Fitting a Minibinder to a CoA-Binding Domain

A protein surface made of short side chains gives a binder little to grip. The site considered here, on a CoA-binding domain-containing protein from Pseudonocardiaceae, consisted largely of helices and loops in which alanine, valine and leucine lay among serines and a few longer polar residues. The problem was to cover the nonpolar patches without leaving the polar groups short of partners.

Target sequence: MSDTATAERVLSEASTIAVVGLSRDPAKSAHSVPAAMQSAGFRVIPVHPSADVLLGERVYRSLADIPEHVDIVDVFRPSGEAAAVARDAAAIGATALWLQQGIISEEARTIAAEAGMDYVEDQCIAVVRALAGITR

Starting minibinder, 71 residues: QTENEPLSEEDAKILVRKAGLNPDDYDINADIPPVKVKDKKYYTVFAYPKGSDNYKDVIMITLRMTKSDFQ

Here is the predicted structure of the unmutated complex.
Amino acid sequence: MSDTATAERVLSEASTIAVVGLSRDPAKSAHSVPAAMQSAGFRVIPVHPSADVLLGERVYRSLADIPEHVDIVDVFRPSGEAAAVARDAAAIGATALWLQQGIISEEARTIAAEAGMDYVEDQCIAVVRALAGITR
Amino acid sequence: QTENEPLSEEDAKILVRKAGLNPDDYDINADIPPVKVKDKKYYTVFAYPKGSDNYKDVIMITLRMTKSDFQ
Repeated sequence: MSDTATAERVLSEASTIAVVGLSRDPAKSAHSVPAAMQSAGFRVIPVHPSADVLLGERVYRSLADIPEHVDIVDVFRPSGEAAAVARDAAAIGATALWLQQGIISEEARTIAAEAGMDYVEDQCIAVVRALAGITR
Repeated sequence: QTENEPLSEEDAKILVRKAGLNPDDYDINADIPPVKVKDKKYYTVFAYPKGSDNYKDVIMITLRMTKSDFQ
């Protein structure tokens, strides 16, 4: 399955997205992308080390603290941190790991494969949604 | 290594106009590099109505653009 087809399928099957590295700053894609996904009807769960509320949602300190199933773990962290996030996503039984545009990690890919998670890298989830016409 | 450049402020305004909006009414975020699907290049901006602090008012615009669009 092509990278585009995989990304579209993963997104078409998902409703709940945990966003690791969601930014407070609306000038950043790490804020605007999750905001756009929320506006499209997806359940967005922010993960952030110190913020209490982002996008009107309660913020969790870690993926492990999230009390509900997560379909996609969407990552806005540097490539060198992606493997640690992949391990955390695997530990909570997330369906897919999604590394945003510019974020690439062979180690994260291997972790996702070994855990049976779908894996997307170097793609913007909001752009994939818009081009595929996916809403919730 | 990918050579991606975000749209300039001027080019982001062109995209906003192409979507049928007046760019003077919005704060525009063009932080996302373009994407290429097959031979077509798509550009994305986020437009926030000026005077709004509500994240729900964000408008995401993704359009196919060519060199002639940026005249």

Every structure and every change in binding described here was computed, and none was measured. Each round edited the incumbent, the best design so far, and was judged against it.

Round 1 made the edit V37Y in the binder's second strand, where valine only grazed target L131. The predicted hold on the target became tighter, and the variant became the incumbent. Tyrosine lay against target T4, E8 and L131 and hydrogen-bonded to E8. Its longer reach probably let it serve both polar and nonpolar neighbors, although binder N29 and D31 lost contacts elsewhere.

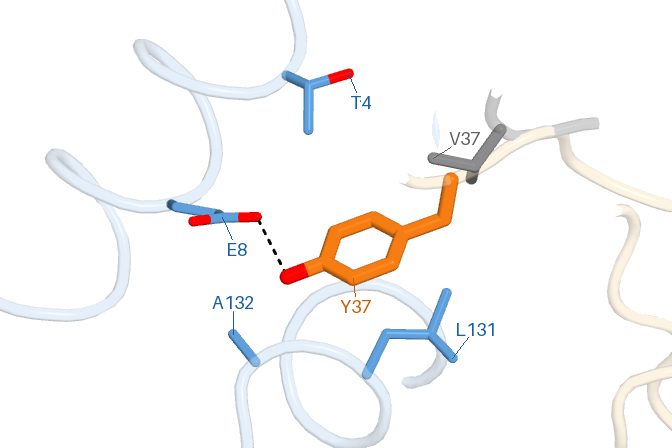
V37Y near target T4, E8 and L131, with the old side chain gray, the new one orange and target residues blue. These views use one predicted model apiece and draw its polar contacts as dashes; the discussion ignores those that don't recur across predictions.

Round 2 tried Y48F in the third strand. The tyrosine had touched target P26 and A27 and hydrogen-bonded to S32 and the P26 backbone. The edit weakened the predicted interaction and was dropped. Phenylalanine kept no steady contact, which suggested that the hydroxyl had anchored the ring against the target.

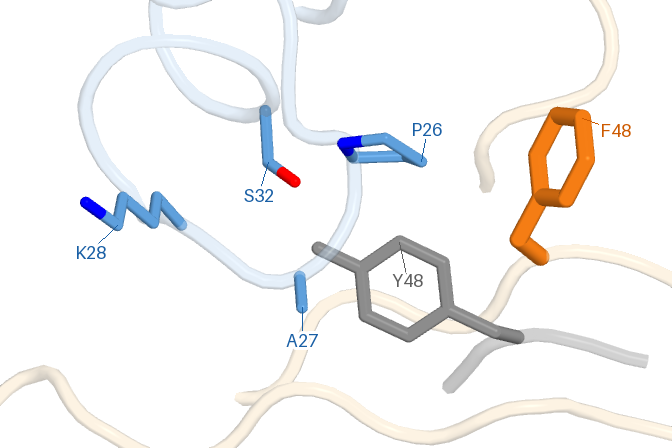
Y48F near target P26, A27, K28 and S32.

Round 3 tested Y42I, also in the third strand, where tyrosine rested on target L131. The variant was predicted to be a severely compromised binder. Isoleucine still reached L131, while binder T62 lost it and some contacts formed elsewhere. A branched side chain may have covered this leucine less well than a ring, but the contacts did not explain so large a loss.

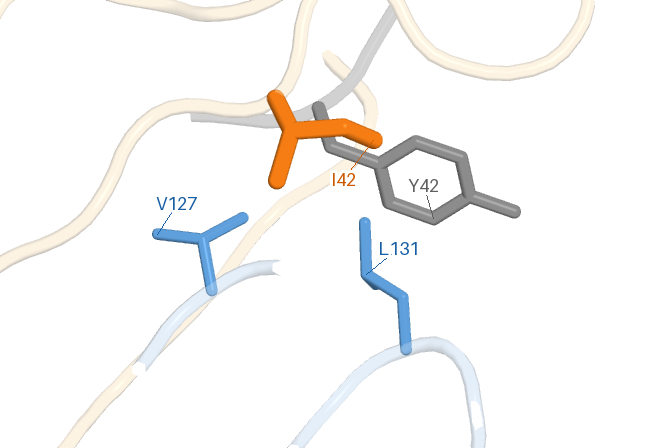
Y42I near target V127 and L131.

Round 4 combined Y37D, T44L and Y48L. Binder Y37 had engaged target T4, E8 and L131, T44 had touched V127, and Y48 had met P26, A27 and S32. The modelled hold was far looser, and the variant could not be placed reliably on the target. Aspartate might have repelled E8, and leucine could not supply the hydrogen bonds of Y48, but no edit could be blamed individually.

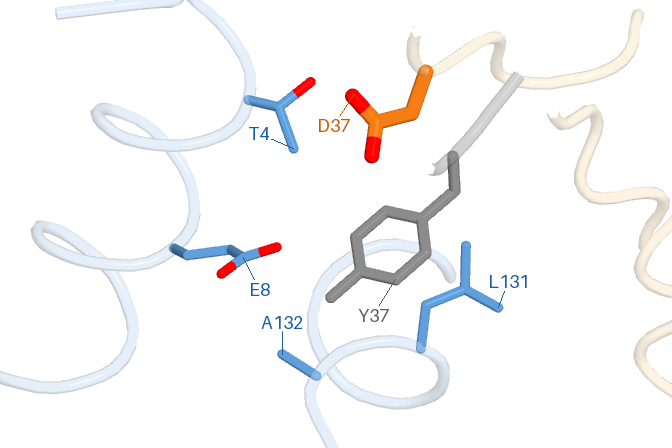
Y37D near target T4, E8 and L131, with the variant laid onto the earlier design's pose.

Round 5 brought together P34F, Y37F and Y55Q. In the binder's loops, P34 had no steady contact, while Y55 touched target H31, A35 and L55 and hydrogen-bonded to the L55 backbone. Y37 was bonded to target E8. These edits greatly weakened the predicted interaction. F34 only brushed target Q101, F37 kept its neighbors without the hydrogen bond, and Q55 touched and bonded to H31 alone. The lost tyrosine contacts could have mattered, as could freeing the backbone that proline had constrained.

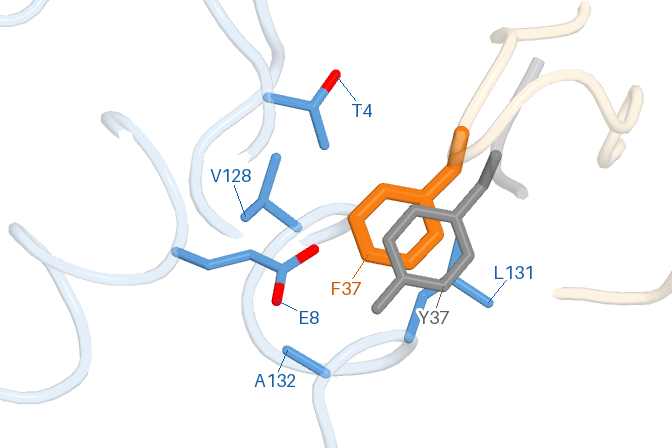
Y37F near target T4, E8, V128 and L131.

Round 6 joined Y37F to F46K and M60Q. Besides the link from Y37 to target E8, this involved F46, which lay over target S32 and V33, and fourth-strand M60, which covered target A126 and V127. The variant behaved as a much poorer binder in the prediction, with no trustworthy bound arrangement. Placing charged and polar groups over a mostly nonpolar surface was a plausible cause, though the edits were not separated.

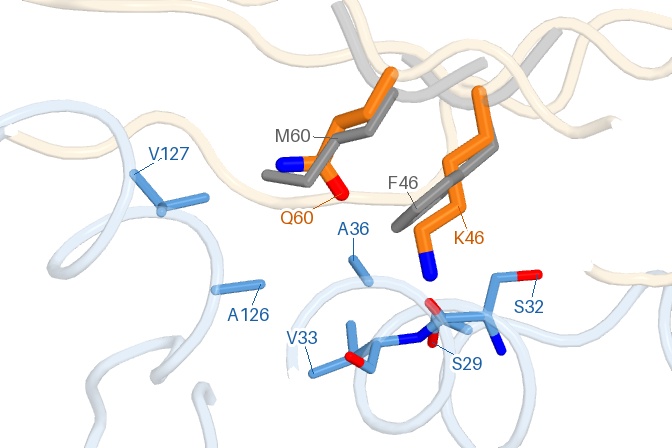
M60Q and F46K near target S32, V33, A126 and V127, with the variant laid onto the earlier design's pose.

Round 7 removed three hydroxyls through Y37F, Y42F and Y55F. Binder Y37 had bonded to target E8, Y42 had rested on L131, and Y55 had bonded to the backbone of target L55. The predicted hold loosened. The rings stayed in contact, but both hydrogen bonds vanished, F37 left target E8, and F55 left H31 and A35. The hydroxyls at 37 and 55 may have helped position their rings, although neither removal was tested alone.

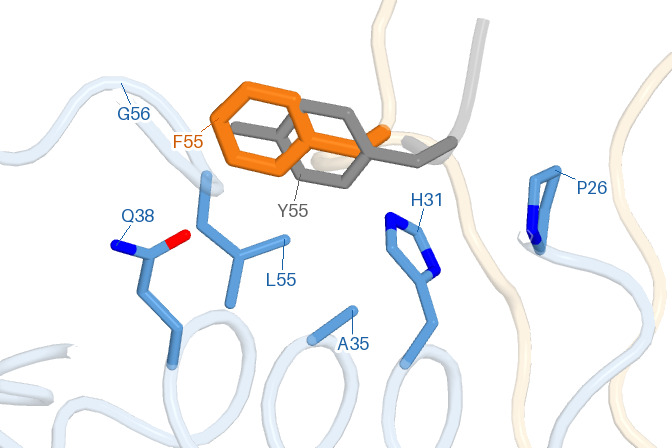
Y55F near target H31, A35, L55 and G56.

Round 8 made the edit F46N, replacing the third-strand ring over target S32 and V33. It weakened the computed interaction. Asparagine hydrogen-bonded to S32 but no longer covered V33. Binder Y48 lost its own bond to S32, and Y55 shifted from target L55 toward P26. The new bond apparently displaced an existing one while sacrificing nonpolar contact.

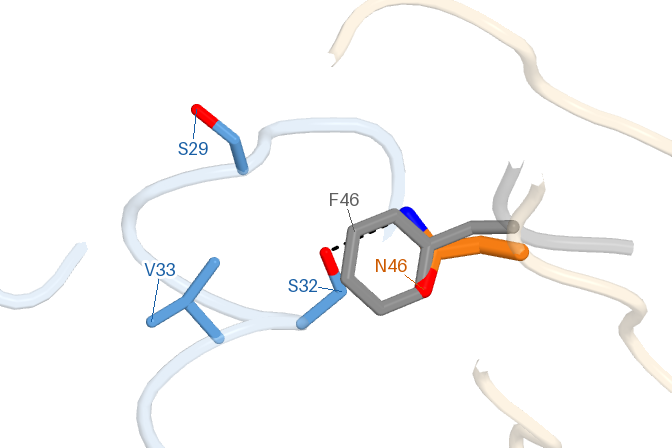
F46N near target S29, S32 and V33.

Round 9 paired N29D in the first strand with V35S in the second. Binder N29 had bonded to the backbone of target A27, and V35 had touched target V127. The variant was predicted to be an improved binder and became the incumbent. D29 lay against target A27 and K28 and hydrogen-bonded to S32 and the S29 backbone, while S35 bonded to target Q101. Binder D31 also engaged target K28 and S29. Aspartate accepts hydrogen bonds well and could suit the neighborhood of a lysine, but either edit might have supplied the gain.

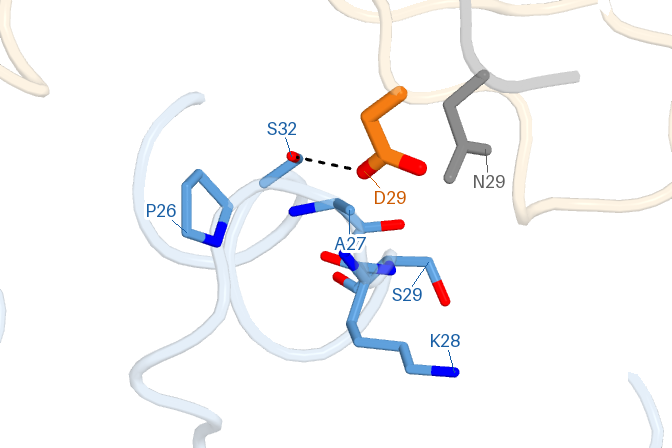
N29D near target A27, K28, S29 and S32.

Round 10 made three loop edits, I32L, S52K and V58I. Binder I32 had touched target C124, S52 had no steady partner, and V58 had touched target A35. The predicted hold tightened, and all three edits were carried forward. L32 reached target S29 and Q101 as well as C124, I58 covered target S32 along with A35, and K52 remained without a steady contact. Closer filling of the interface was a likely reason, despite binder T44 losing target V127 and Y55 losing a hydrogen bond. Individual contributions remained unknown.

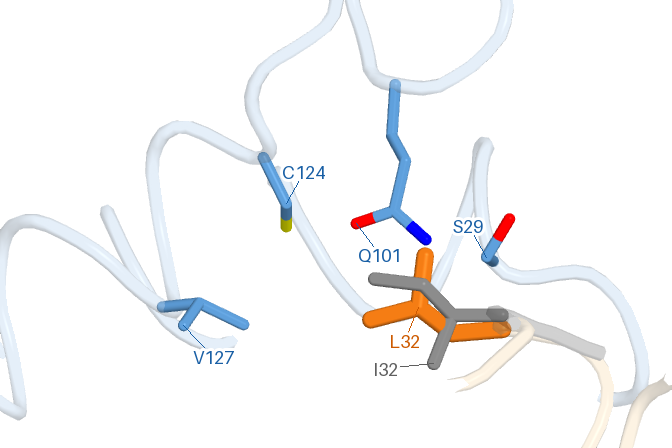
I32L near target S29, Q101 and C124.

Round 11 combined F46T, I58L and M60L. Binder F46 had covered target S32, V33 and A36, I58 had met S32 and A35, and M60 had spanned A36, A126, V127 and A130. The set sharply weakened the modelled interaction. T46 kept only target S32, L58 moved to A35 and A36, and L60 kept only A36. Binder D29 also lost its hydrogen bonds. The shorter replacements at 46 and 60 probably left the target's helices poorly covered, though neither was isolated.

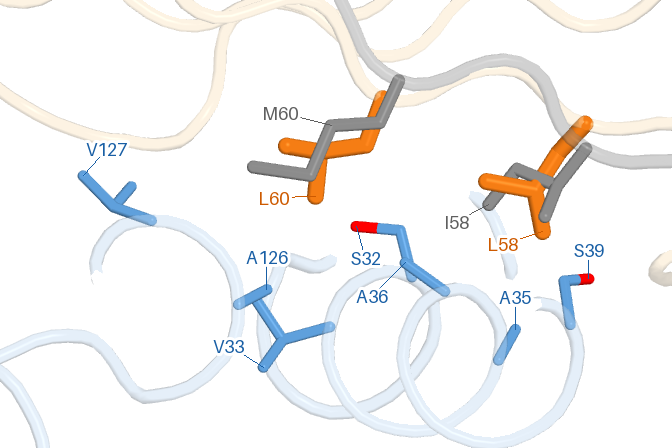
M60L and I58L near target A35, A36, A126 and V127.

Round 12 tried Y42M, changing the ring that rested on target L131. The variant was predicted to bind far more weakly. Methionine made no steady contact, and the binder adopted a different pose. Taken with Y42I, this suggested that nonpolar character alone was insufficient and that the ring helped seat the binder.

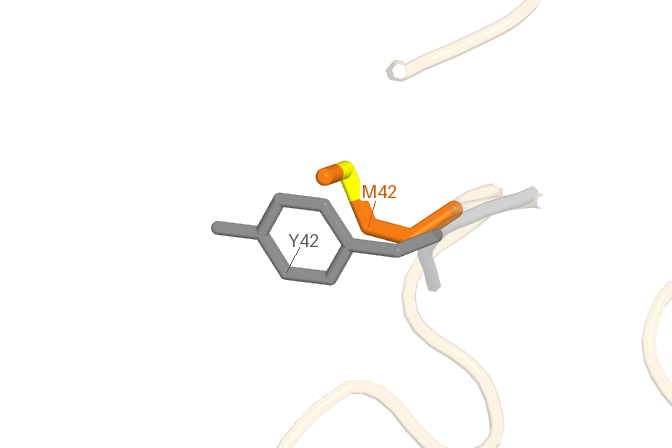
Y42M, with the old binder laid onto the new pose and no target residue near enough to draw.

Round 13 tested the reversal Y37V. Tyrosine now touched target T4, V128 and L131 and bonded to E8. The computed hold became far looser. Valine had no steady partner, binder T62 lost target L131, and D29 lost its bond to the target S29 backbone. Shorter reach may have contributed in this variant, along with those disturbances elsewhere.

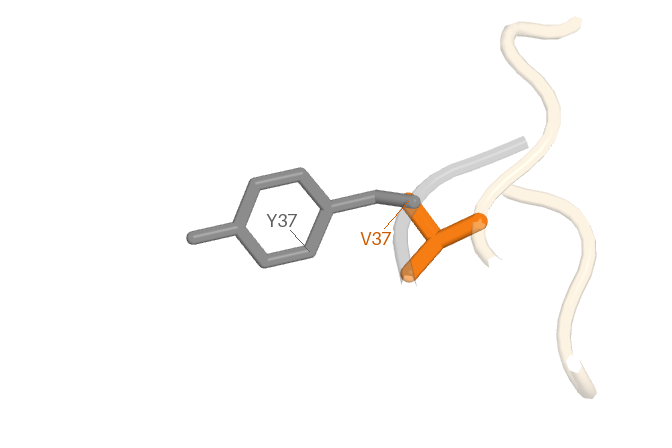
Y37V, with the old binder laid onto the new pose and no target residue near enough to draw.

Round 14 made the edit D29S. The aspartate had touched target A27 and K28 and bonded to target S32 and the S29 backbone. The predicted interaction was essentially unchanged, so the incumbent stayed. The new serine touched target A27 and bonded to its backbone, while binder Y48 rearranged its hydrogen bonds. Alternative polar contacts apparently compensated, so a negative charge here did not seem essential.

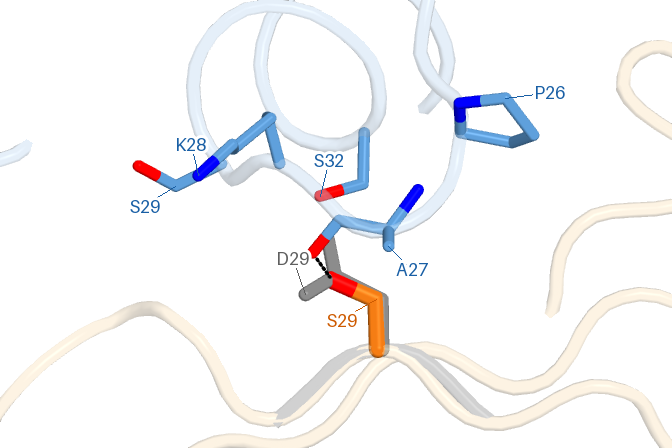
Binder edit D29S near target A27, K28, S29 and S32.

Round 15 paired D31Q with Y48Q. Loop residue D31 had touched target K28 and bonded to both the side chain and backbone of S29. Y48 had lain against target P26, H31 and S32, bonding to the latter two. The variant was predicted to be a badly compromised binder. Neither glutamine made steady contact, and binder D29, L32 and S35 each lost one. Polarity alone seemingly could not replace the geometry of the original pair.

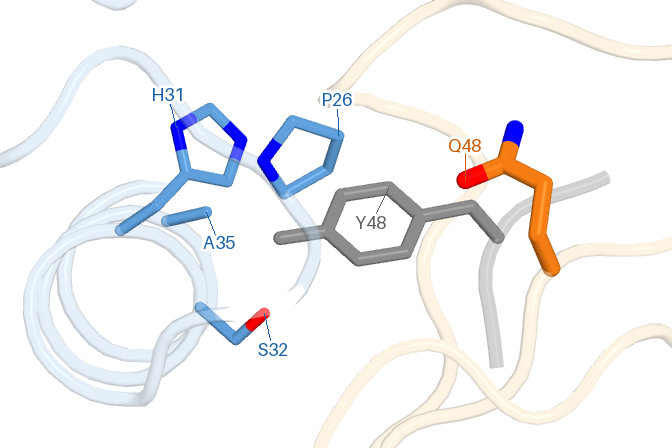
Y48Q near target P26, H31 and S32.

Round 16 combined Y37V with I58V. Binder Y37 had engaged target T4, E8, V128 and L131, and I58 had touched target S32 and A35. The predicted hold was about the same, and the incumbent was retained. V37 kept only target L131, V58 kept only A35, and binder T62 lost L131. The contacts did not explain why this pair was tolerated when Y37V alone had fared so badly. The value of tyrosine at 37 was therefore uncertain, or dependent on context.

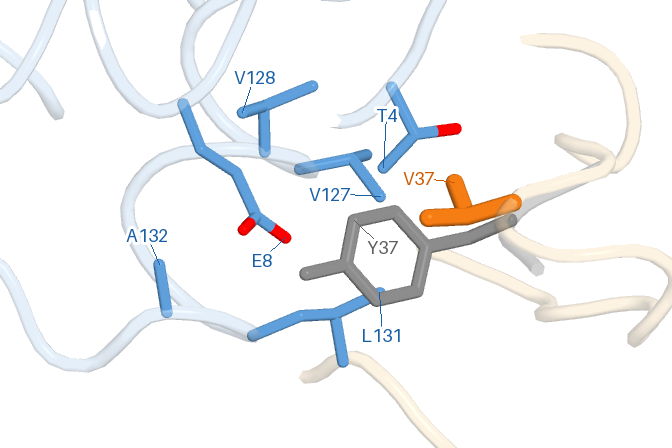
Y37V near target T4, E8, V128 and L131.

The best design overall came from round 10 and carried N29D, I32L, V35S, V37Y, S52K and V58I. It was predicted to bind far better than the start, with a confidently modelled interface.

Final sequence: QTENEPLSEEDAKILVRKAGLNPDDYDIDADLPPSKYKDKKYYTVFAYPKGKDNYKDIIMITLRMTKSDFQ

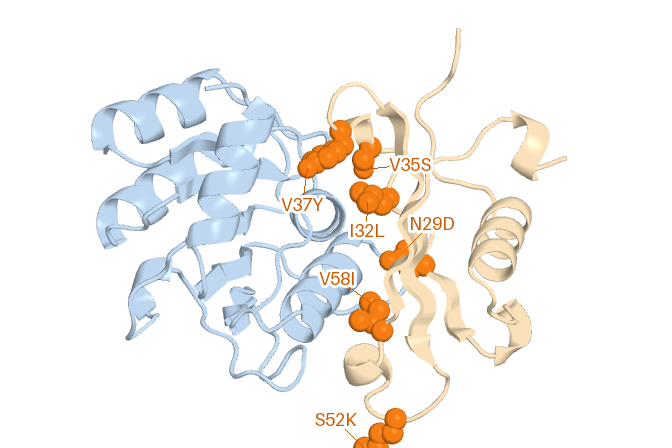
The final complex, with the target pale blue, the binder pale orange and side chains that differ from the start shown as orange spheres.

Around target L131, the predictions favored tyrosine at binder position 42 and, less consistently, at 37, where it also reached target E8. Binder K38 formed a salt bridge with the same glutamate, though its importance was untested. Across the target's helices from V33 to A36 and from A126 to A130, they favored nonpolar cover by binder F46 and M60, with L32 and I58 filling in nearby. Apart from F46, that support came only from grouped edits.

Along the target stretch from P26 to S32, the predictions favored well-placed hydrogen bonding from binder Y48, D31 and a small polar residue at 29, either aspartate or serine. Binder S35 paired with target Q101 and Y55 lay against target L55, although neither was tested alone. The changes to avoid, on these predictions, were removing the hydroxyl at 48, replacing the ring at 42 with an aliphatic chain, and putting short or polar side chains over the nonpolar center.